# Design review: a nanobody against bacterial adenosylmethionine decarboxylase

## The starting design and its pose

The starting design was a 126-residue nanobody (VHH) directed at a bacterial adenosylmethionine decarboxylase, an enzyme of polyamine biosynthesis. All structures and binding outcomes here were computed, and none was checked by experiment. Numbering runs sequentially along each chain and follows no antibody scheme.

Target sequence: MDKEKIKLSGFNNLTKVLSFNLYDFCITLDDEQKGRYVSYIHDKYNASKITEISKEIVKRIDANILSVSAQDYDPVGASAMVLMSDVKGGGNPIPSTQVSMHLDKSHITVHTYPDAADPDGICSFRVDIDISTCGEIIPLDSINYLFEAFECDVVYIDYVVRGYTRLADGRKIYNDHHFNSILDFIKPEIKRNYTFLSDINMPQDNTWQTKMMIKELGPENYLLNPEDISHPDVQNKMKLLREEMKEVYHMIH

Starting nanobody: EVQLVESGGGLVQPGGSLRLSCAASGRTFIVRLMAWFRQAPGQEREFVAGIHLRLRITLYADSVRGRFTNSRDNSKNTLYLQMNSLRAEDTAVYYCAATDEFVLEAAKNPGDLDYWGQGTLVTVSS

Computed backbone of the complex, before any changes:
């Protein structure tokens, strides 16, 4: 059943913010593999690649790109920012240094944080994705793509609606889209892979939050080389990985 | 790189069943999507089924939905295609394919698939 969207007229000043924060883990058996992991993450999620992902998000939420800024960091990590609009043929492109000063435009930011510093070889890749929109755009429409684009082991999703708009008769409304939970936007075939720690739904405050952790997968999903599955350290490393996942999932040491 | 080897093709009567296998080897950790295609004589390759390996989400061509099932044996690094209620029009060479693309719809387009097997022949004949 499609979620009914209230049709709007006049100036629309609703703000809708989606935060999608994920962790992707890998086990490594020695320092050489830690180096290969970092190279793999850079090859897969460098500034150019996360820009491509951000542009696909824009397409999925039916927005238009105004400008793009992205960079790779030394020694690791990347970021991208996309300024966007729901208006076809938008204004002139805004230089990237000026984008952060314009509060009436929509944007996407992506930041990546590869971490191979764990002495036990449990490497992680954290990505913070923020989609801030105005008007009729519904950033929740991008969620299924985010699950496809990243190998999400642990996910935090926050959604907030602020401000109001007016109907044709002048009445204010504080949300143009009615739903029960962020989970309503996630395909059933994706959801079945996850355990949910929390599904907090406060529609009276236009605030929703979901925390998810992937159900246990075999070690072949976390190894750089599938042939390492018989290595004697793998089972202990899988135990350490599961402990690390629980730690970040609960945010408790 | 990634190598794919199909097996399990053969001759079967209409209404029968067959199970195809695709064994993957090499740098398989880069593969996110796998797909089955088929090609009948004189025809272009036709999408049959696709799978997102981590999420285990499957996509089927309308012509095979309900009759064919993708599955994976993680311990054997093998993709299976269970084909039931076979029909004469299912006769084709079946190919396994793979890519590091991450949008499942890309599995429908042969141009988006980087690695291909040699194929296995399925003949459905009375």
């Amino acid at each position: 059943m499609d979620k009914e969207k209230i049709k709007l007229s006049g100036f629309n000043n609703l703000t809708k913010v989606l935060s999608f924060n994920l962790y992707d883990f890998c086990i490594t058996l020695d320092d050489e593999q830690k180096g290969r992991y970092v190279s793999y993450i850079h090859d897969k999620y460098n500034a150019s690649k996360i820009t491509e992902i951000s542009k696909e998000i824009v397409k999925r939420i039916d927005a238009n790109i105004l400008s793009v800024s992205a960079q790779d960091y030394d020694p690791v990590g990347a970021s991208a920012m996309v300024l966007m609009s729901d208006v076809k043929g938008g204004g002139n492109p805004i230089p990237s240094t000026q984008v952060s000063m314009h509060l009436d435009k929509s944007h996407i930011t992506v930041h990546t944080y590869p971490d191979a510093a764990d002495p036990d070889g449990i490497c992680s890749f954290r990505v913070d994705i923020d989609i801030s929109t105005c008007g009729e755009i519904i950033p929740l429409d991008s969620i299924n793509y985010l699950f496809e684009a990243f190998e999400c082991d642990v996910v935090y999703i926050d959604y907030v609606v602020r401000g109001y708009t007016r109907l044709a008769d002048g009445r204010k409304i504080y949300n143009d889209h009615h739903f029960n939970s962020i989970l309503d936007f996630i395909k059933p075939e994706i959801k079945r892979n996850y355990t949910f720690l929390s599904d907090i739904n406060m529609p009276q405050d236009n605030t929703w939050q979901t925390k998810m952790m992937i159900k246990e997968l075999g070690p072949e999903n976390y190894l750089l080389n599938p042939e390492d599955i018989s290595h004697p350290d793998v089972q202990n490393k899988m135990k350490l990985l599961r402990e690390e996942m629980k730690e970040v999932y609960h945010m408790i040491h | 790189e990634v190598q794919l080897v199909e097996s399990g093709g053969g001759l079967v009567q209409p209404g029968g069943s067959l199970r195809l296998s695709c064994a993957a080897s090499g740098r398989t950790f880069i593969v996110r999507l796998m797909a089955w295609f088929r090609q009948a004589p004189g025809q272009e390759r036709e999408f049959v089924a696709g799978i997102h390996l981590r999420l285990r989400i499957t996509l089927y061509a309308d012509s095979v939905r309900g009759r064919f099932t993708n599955s994976r044996d993680n311990s054997k690094n093998t993709l299976y295609l269970q084909m039931n209620s076979l029909r004469a029009e299912d006769t084709a060479v079946y190919y396994c394919a793979a890519t590091d693309e991450f949008v499942l719809e890309a599995a429908k387009n042969p141009g988006d698939l980087d690695y291909w097997g040699q194929g296995t022949l399925v003949t459905v004949s009375s």

In CDR1, F29 and I30 rested against target Y40, while R32 reached toward target E151. CDR2 set R54 against the target's acidic E151 and D153, with L55, R56 and I57 lying around target F147, E189, I190 and N193. In CDR3, D100 paired with target K44, V103 sat against target Y145, and the backbone of L104 hydrogen-bonded to target E148.

Each variant was built on the best design so far, called the parent sequence, and compared with it. All substitutions were in the nanobody.

## CDR2 and CDR3 along the acidic patch

The first variant carried H52R, replacing a CDR2 histidine that only grazed target E148. It was classed as affinity-reducing in the prediction and was set aside. No reliable pose emerged, so the contacts could not explain why an arginine fared poorly beside acidic residues.

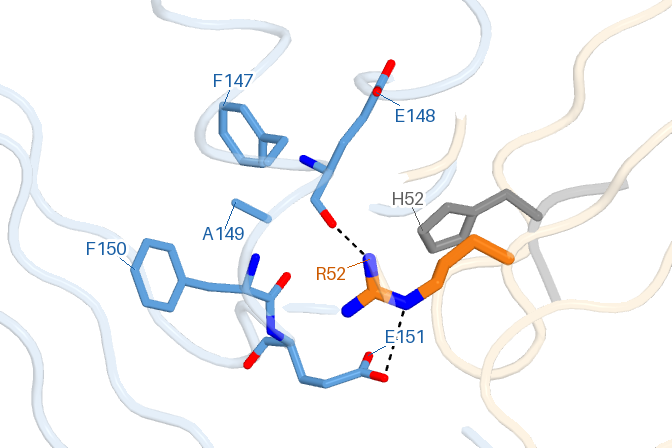
H52R beside target E148, F150 and E151, with the old side chain in gray, the new one in orange and target residues in blue. Dashes in these pictures mark polar contacts in a single prediction; the text goes by what most predictions agree on, which may be fewer bonds.

Next came G26K, V103Y and L104K together. G26 in CDR1 had brushed target P226, V103 had rested on target Y145, and L104 had made its backbone bond to target E148. Given these substitutions, the variant was expected to fall far short of the parent sequence in binding, and it was dropped. It could not be placed with confidence. A tyrosine may have been too bulky beside Y145, but the three changes could not be separated.

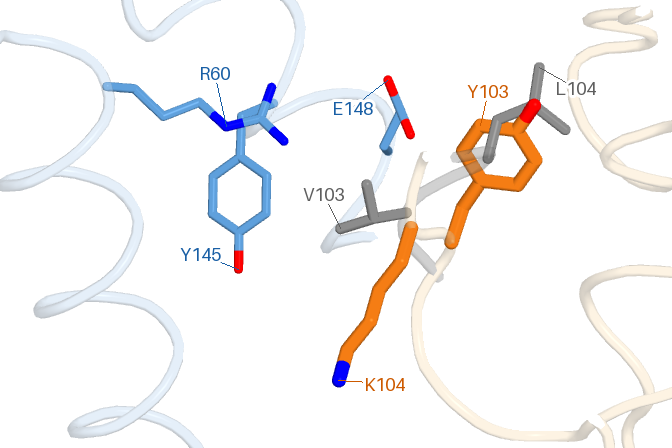
V103Y and L104K, laid onto the parent's pose, near target R60, Y145 and E148.

R54G removed the CDR2 side chain that lay against target E151 and L217 and formed salt bridges with E151 and D153. The substitution greatly weakened predicted binding and was not kept. The variant had no dependable pose. Glycine offers neither charge nor a packing surface and makes a loop more flexible, so the arginine had probably been anchoring CDR2 to the acidic patch.

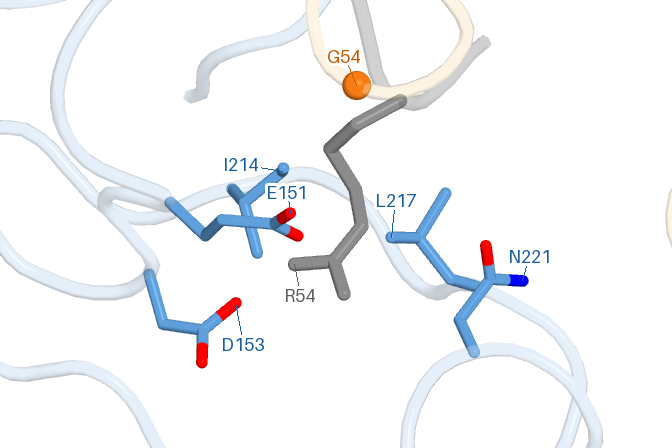
R54G, overlaid on the parent's pose, with target E151, D153 and L217.

## CDR1 and CDR2 around target E151

R32K was then combined with R56G. R32 had formed a salt bridge with target E151 and hydrogen bonds to target Y45 and the A149 backbone, while pressing against the like-charged target K44. R56 had hydrogen-bonded to target N193. Engineered into the parent sequence, the pair tightened predicted binding, and both were carried forward.

K32 kept the salt bridge, lay against E151 and hydrogen-bonded to target Y40, with no close approach to K44. G56 made no lasting contact, and nanobody R54 lost its packing on target L217. Less repulsion from K44 or a more pliable CDR2 might have helped, but neither substitution was tested alone.

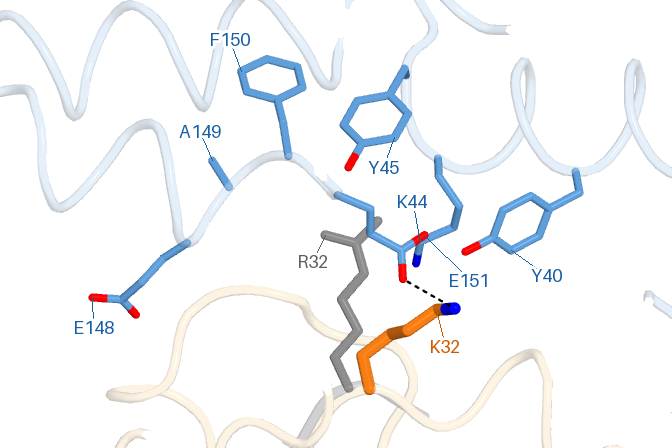
R32K among target Y40, K44, Y45 and E151.

The following variant combined K32R, I57S and L104I. K32 had engaged target Y40 and E151, I57 had leaned on target E148 and E189, and L104 had retained its backbone bond to E148. In this variant, the nanobody's modelled hold on the target was far weaker, so the parent stood.

R32 recovered its earlier hydrogen bonds along with its proximity to K44. S57 merely skimmed target E189 and I190, while I104 kept the backbone bond and added packing on E148. Nanobody F102 also lost contact with K44. Renewed repulsion and the loss of bulk at position 57 were both plausible causes.

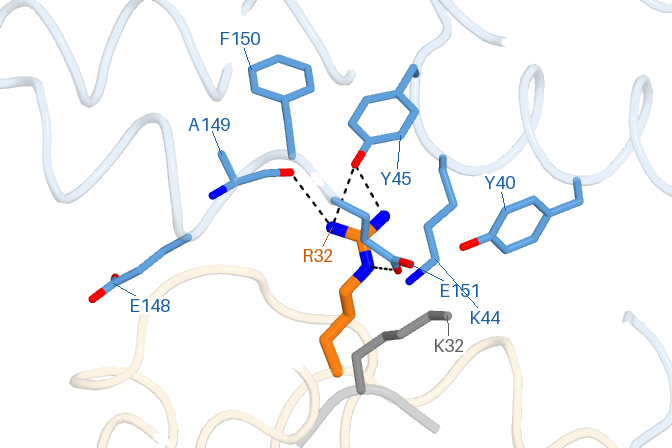
K32R with target K44, Y45, A149 and E151.

H52P, R54Y and D100E were introduced together. H52 by then hydrogen-bonded to the target E148 backbone, R54 touched E151 and paired with D153, and D100 held target K44 through a salt bridge and a backbone bond. For predicted binding, the combination was strongly detrimental, and it was discarded. No trustworthy pose was found. Losing the charge at position 54 was a likely contributor, given R54G, although proline could also have distorted CDR2.

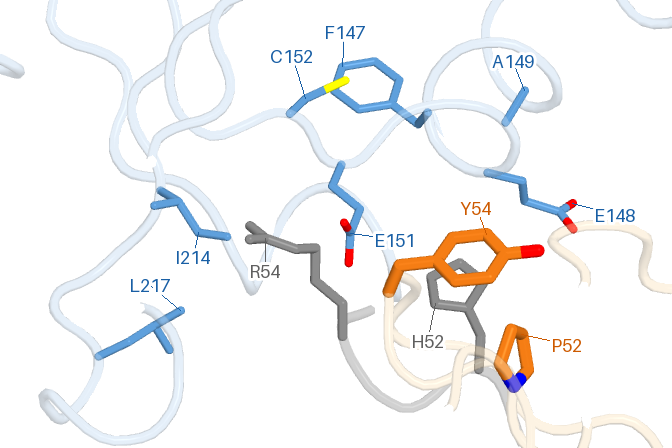
R54Y and H52P, superimposed on the parent's pose, near target E148, E151 and L217.

H52R was tried again, now with F102G and P110L in CDR3. H52 had its bond to the E148 backbone, F102 lay across target K44, Y45, A149 and E151, and P110 had no persistent target contact. The prediction classed the variant as affinity-enhancing, and it became the parent sequence.

R52 hydrogen-bonded to the backbones of target E148 and F150 and formed a salt bridge with E151. G102 only brushed E148, and L110 stayed clear of the target. Elsewhere in the nanobody, F29 gained packing on target C26 and Y222, and L55 left target F147. K32 traded its Y40 bond for one to Y45 and gave up its E151 salt bridge.

Since H52R alone had ranked lower in the starting design, its effect apparently depended on context. Removing the F102 ring may have opened a path to E151, though no variant isolated this.

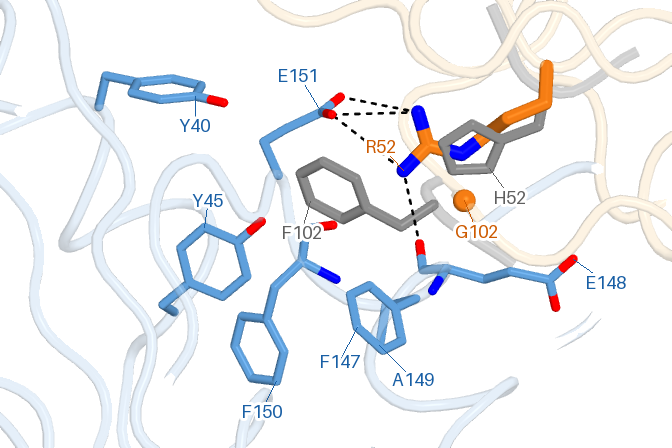
F102G and H52R near target Y45, E148, F150 and E151.

## Contacts with target Y145, N193 and K44

V103N put a polar amide in place of the valine resting on target Y145. With this substitution, the variant was expected to bind far less well than the parent sequence, and valine stayed. N103 lost the Y145 packing and made only glancing contact with target R60 and E148, although nanobody R52 gained packing on E148. The aromatic ring probably favored a nonpolar neighbor.

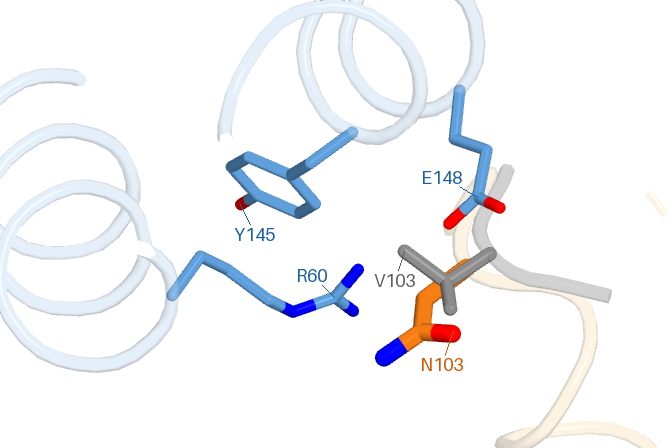
V103N beside target R60, Y145 and E148.

L55E changed a CDR2 leucine that lay against target N193 and hydrogen-bonded to it through the backbone. It weakened predicted binding and was not retained. E55 kept both interactions, but the pose shifted. Nanobody F29 left target C26, Y40 and Y222 for P226, while nanobody R27 paired with target E227 and R52 bonded to the target F147 backbone. A carboxylate may have sat poorly near the nonpolar F147 and I190, and the new contacts apparently did not repay the displacement of F29.

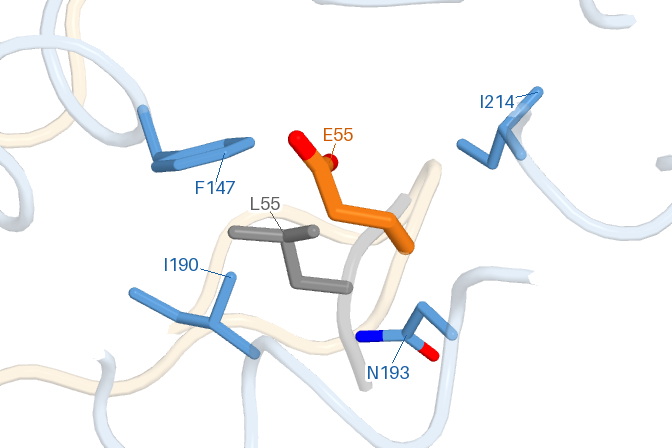
L55E with target F147, I190 and N193.

L55F, D100Q and G102K followed as a set. L55 had its N193 contacts, D100 its salt bridge with target K44, and G102 a light touch on target E148. Built into the parent sequence, they loosened predicted binding sharply and were all dropped. The model offered no convincing pose. K102 might have crowded nanobody R52 or repelled K44, but no single cause could be assigned.

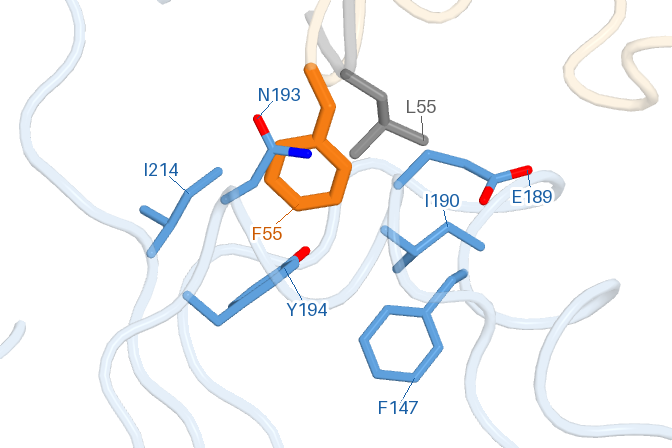
L55F, placed on the parent's pose, near target F147, I190 and N193.

D100S, made alone, removed the charge that paired with target K44. The nanobody's predicted hold on the target was about the same, and the parent was retained. S100 made a backbone hydrogen bond to K44 with no salt bridge. The ion pair therefore seemed to contribute little, as is common when such pairs are exposed to water.

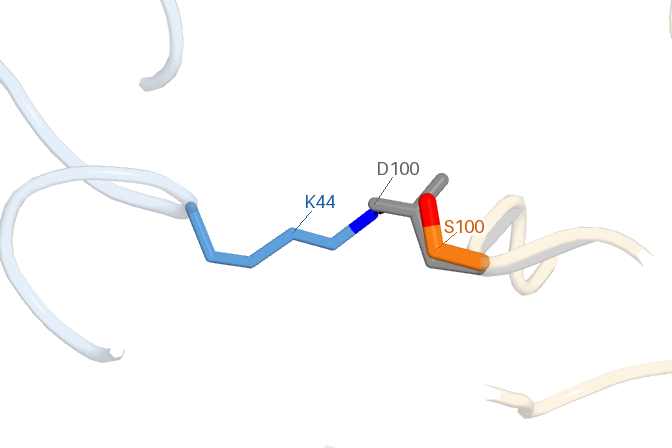
D100S next to target K44.

V103L enlarged the side chain on target Y145 by one carbon. For predicted binding, this was highly detrimental, and valine again remained. L103 still lay against Y145, and nanobody K32 gained packing on target K44, so the contacts did not readily explain the loss. Taken with the asparagine and tyrosine variants, it suggested that valine's compact, β-branched shape mattered as well as its nonpolar character.

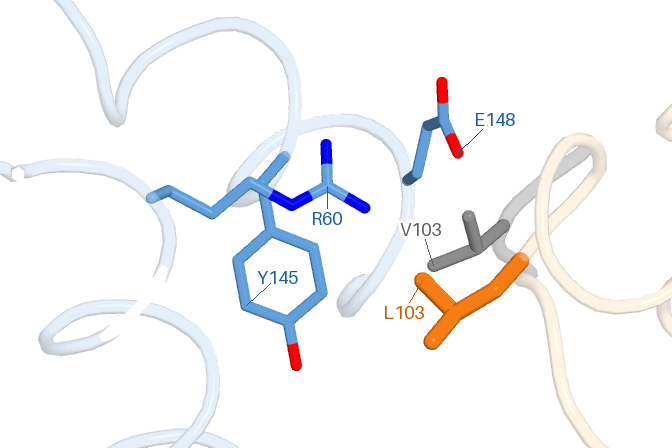
V103L with target R60, Y145 and E148.

## The CDR3 periphery and the E151 site

A106K replaced a CDR3 alanine that had no sustained contact with the target. It was classed as affinity-enhancing by the calculation and was carried forward. K106 made no sustained contact either, leaving the gain without a direct explanation. Long-range attraction to the acidic surface or an effect on loop shape was possible.

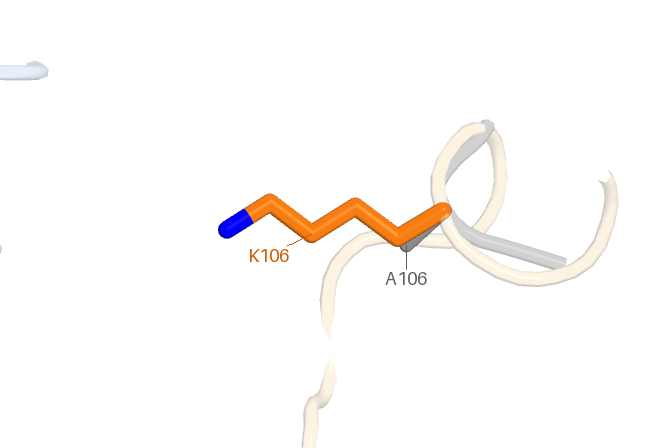
A106K, with no target residue near enough to be drawn.

K32Y was paired with R54V. K32 sat against target E151, close to K44, and hydrogen-bonded to Y45 and the A149 backbone. R54 formed salt bridges with target E151 and D153, lay against E151, L217 and Y222, and bonded to the N221 backbone. Given both substitutions, the variant was expected to fall far below the parent sequence in binding, and it was not adopted. Its pose could not be established. Stripping positive charge from around E151 was the likely cause, consistent with the other replacements of R54, though the share due to K32Y was unknown.

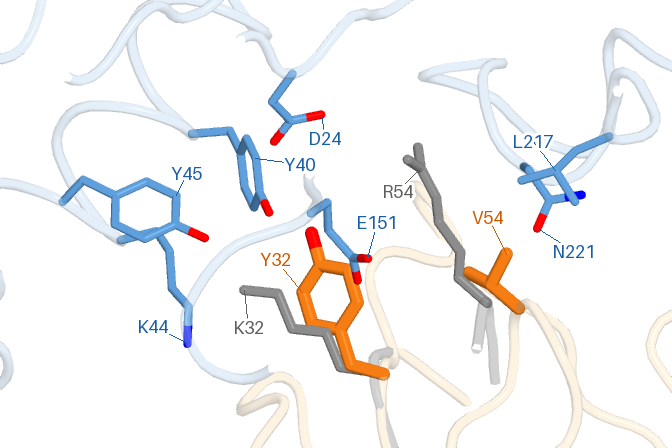
R54V and K32Y, laid over the parent's pose, near target K44, Y45, E151 and L217.

## What this target wants from a binder

The best design carried R32K, H52R, R56G, F102G, A106K and P110L. Its interface was modelled with confidence, and its predicted binding was far better than that of the starting design.

Final nanobody: EVQLVESGGGLVQPGGSLRLSCAASGRTFIVKLMAWFRQAPGQEREFVAGIRLRLGITLYADSVRGRFTNSRDNSKNTLYLQMNSLRAEDTAVYYCAATDEGVLEKAKNLGDLDYWGQGTLVTVSS

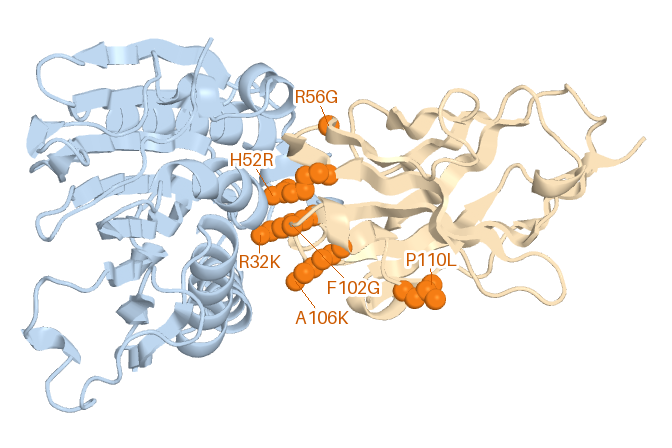
The final complex, with the target in pale blue, the nanobody in pale orange and side chains that differ from the start as orange spheres.

The predictions favored long, positively charged side chains facing target E151 and D153. Nanobody R54 had the clearest support, as every variant lacking it fared far worse. R52 was favored only in a background that included G102, and K32 appeared preferable to arginine beside target K44, though it was never tested alone.

Around those charges, the predictions favored well-fitted nonpolar contacts: valine at nanobody position 103 against target Y145, leucine at 55 beside target N193, and, less directly tested, F29 against target Y40 and Y222 and I57 on target E189 and I190. Position 100 accepted serine in place of aspartate, and lysine was favored at 106 despite lying off the interface. The changes to avoid, on these predictions, were removing R54, placing an acid at 55, and making position 103 either larger or polar.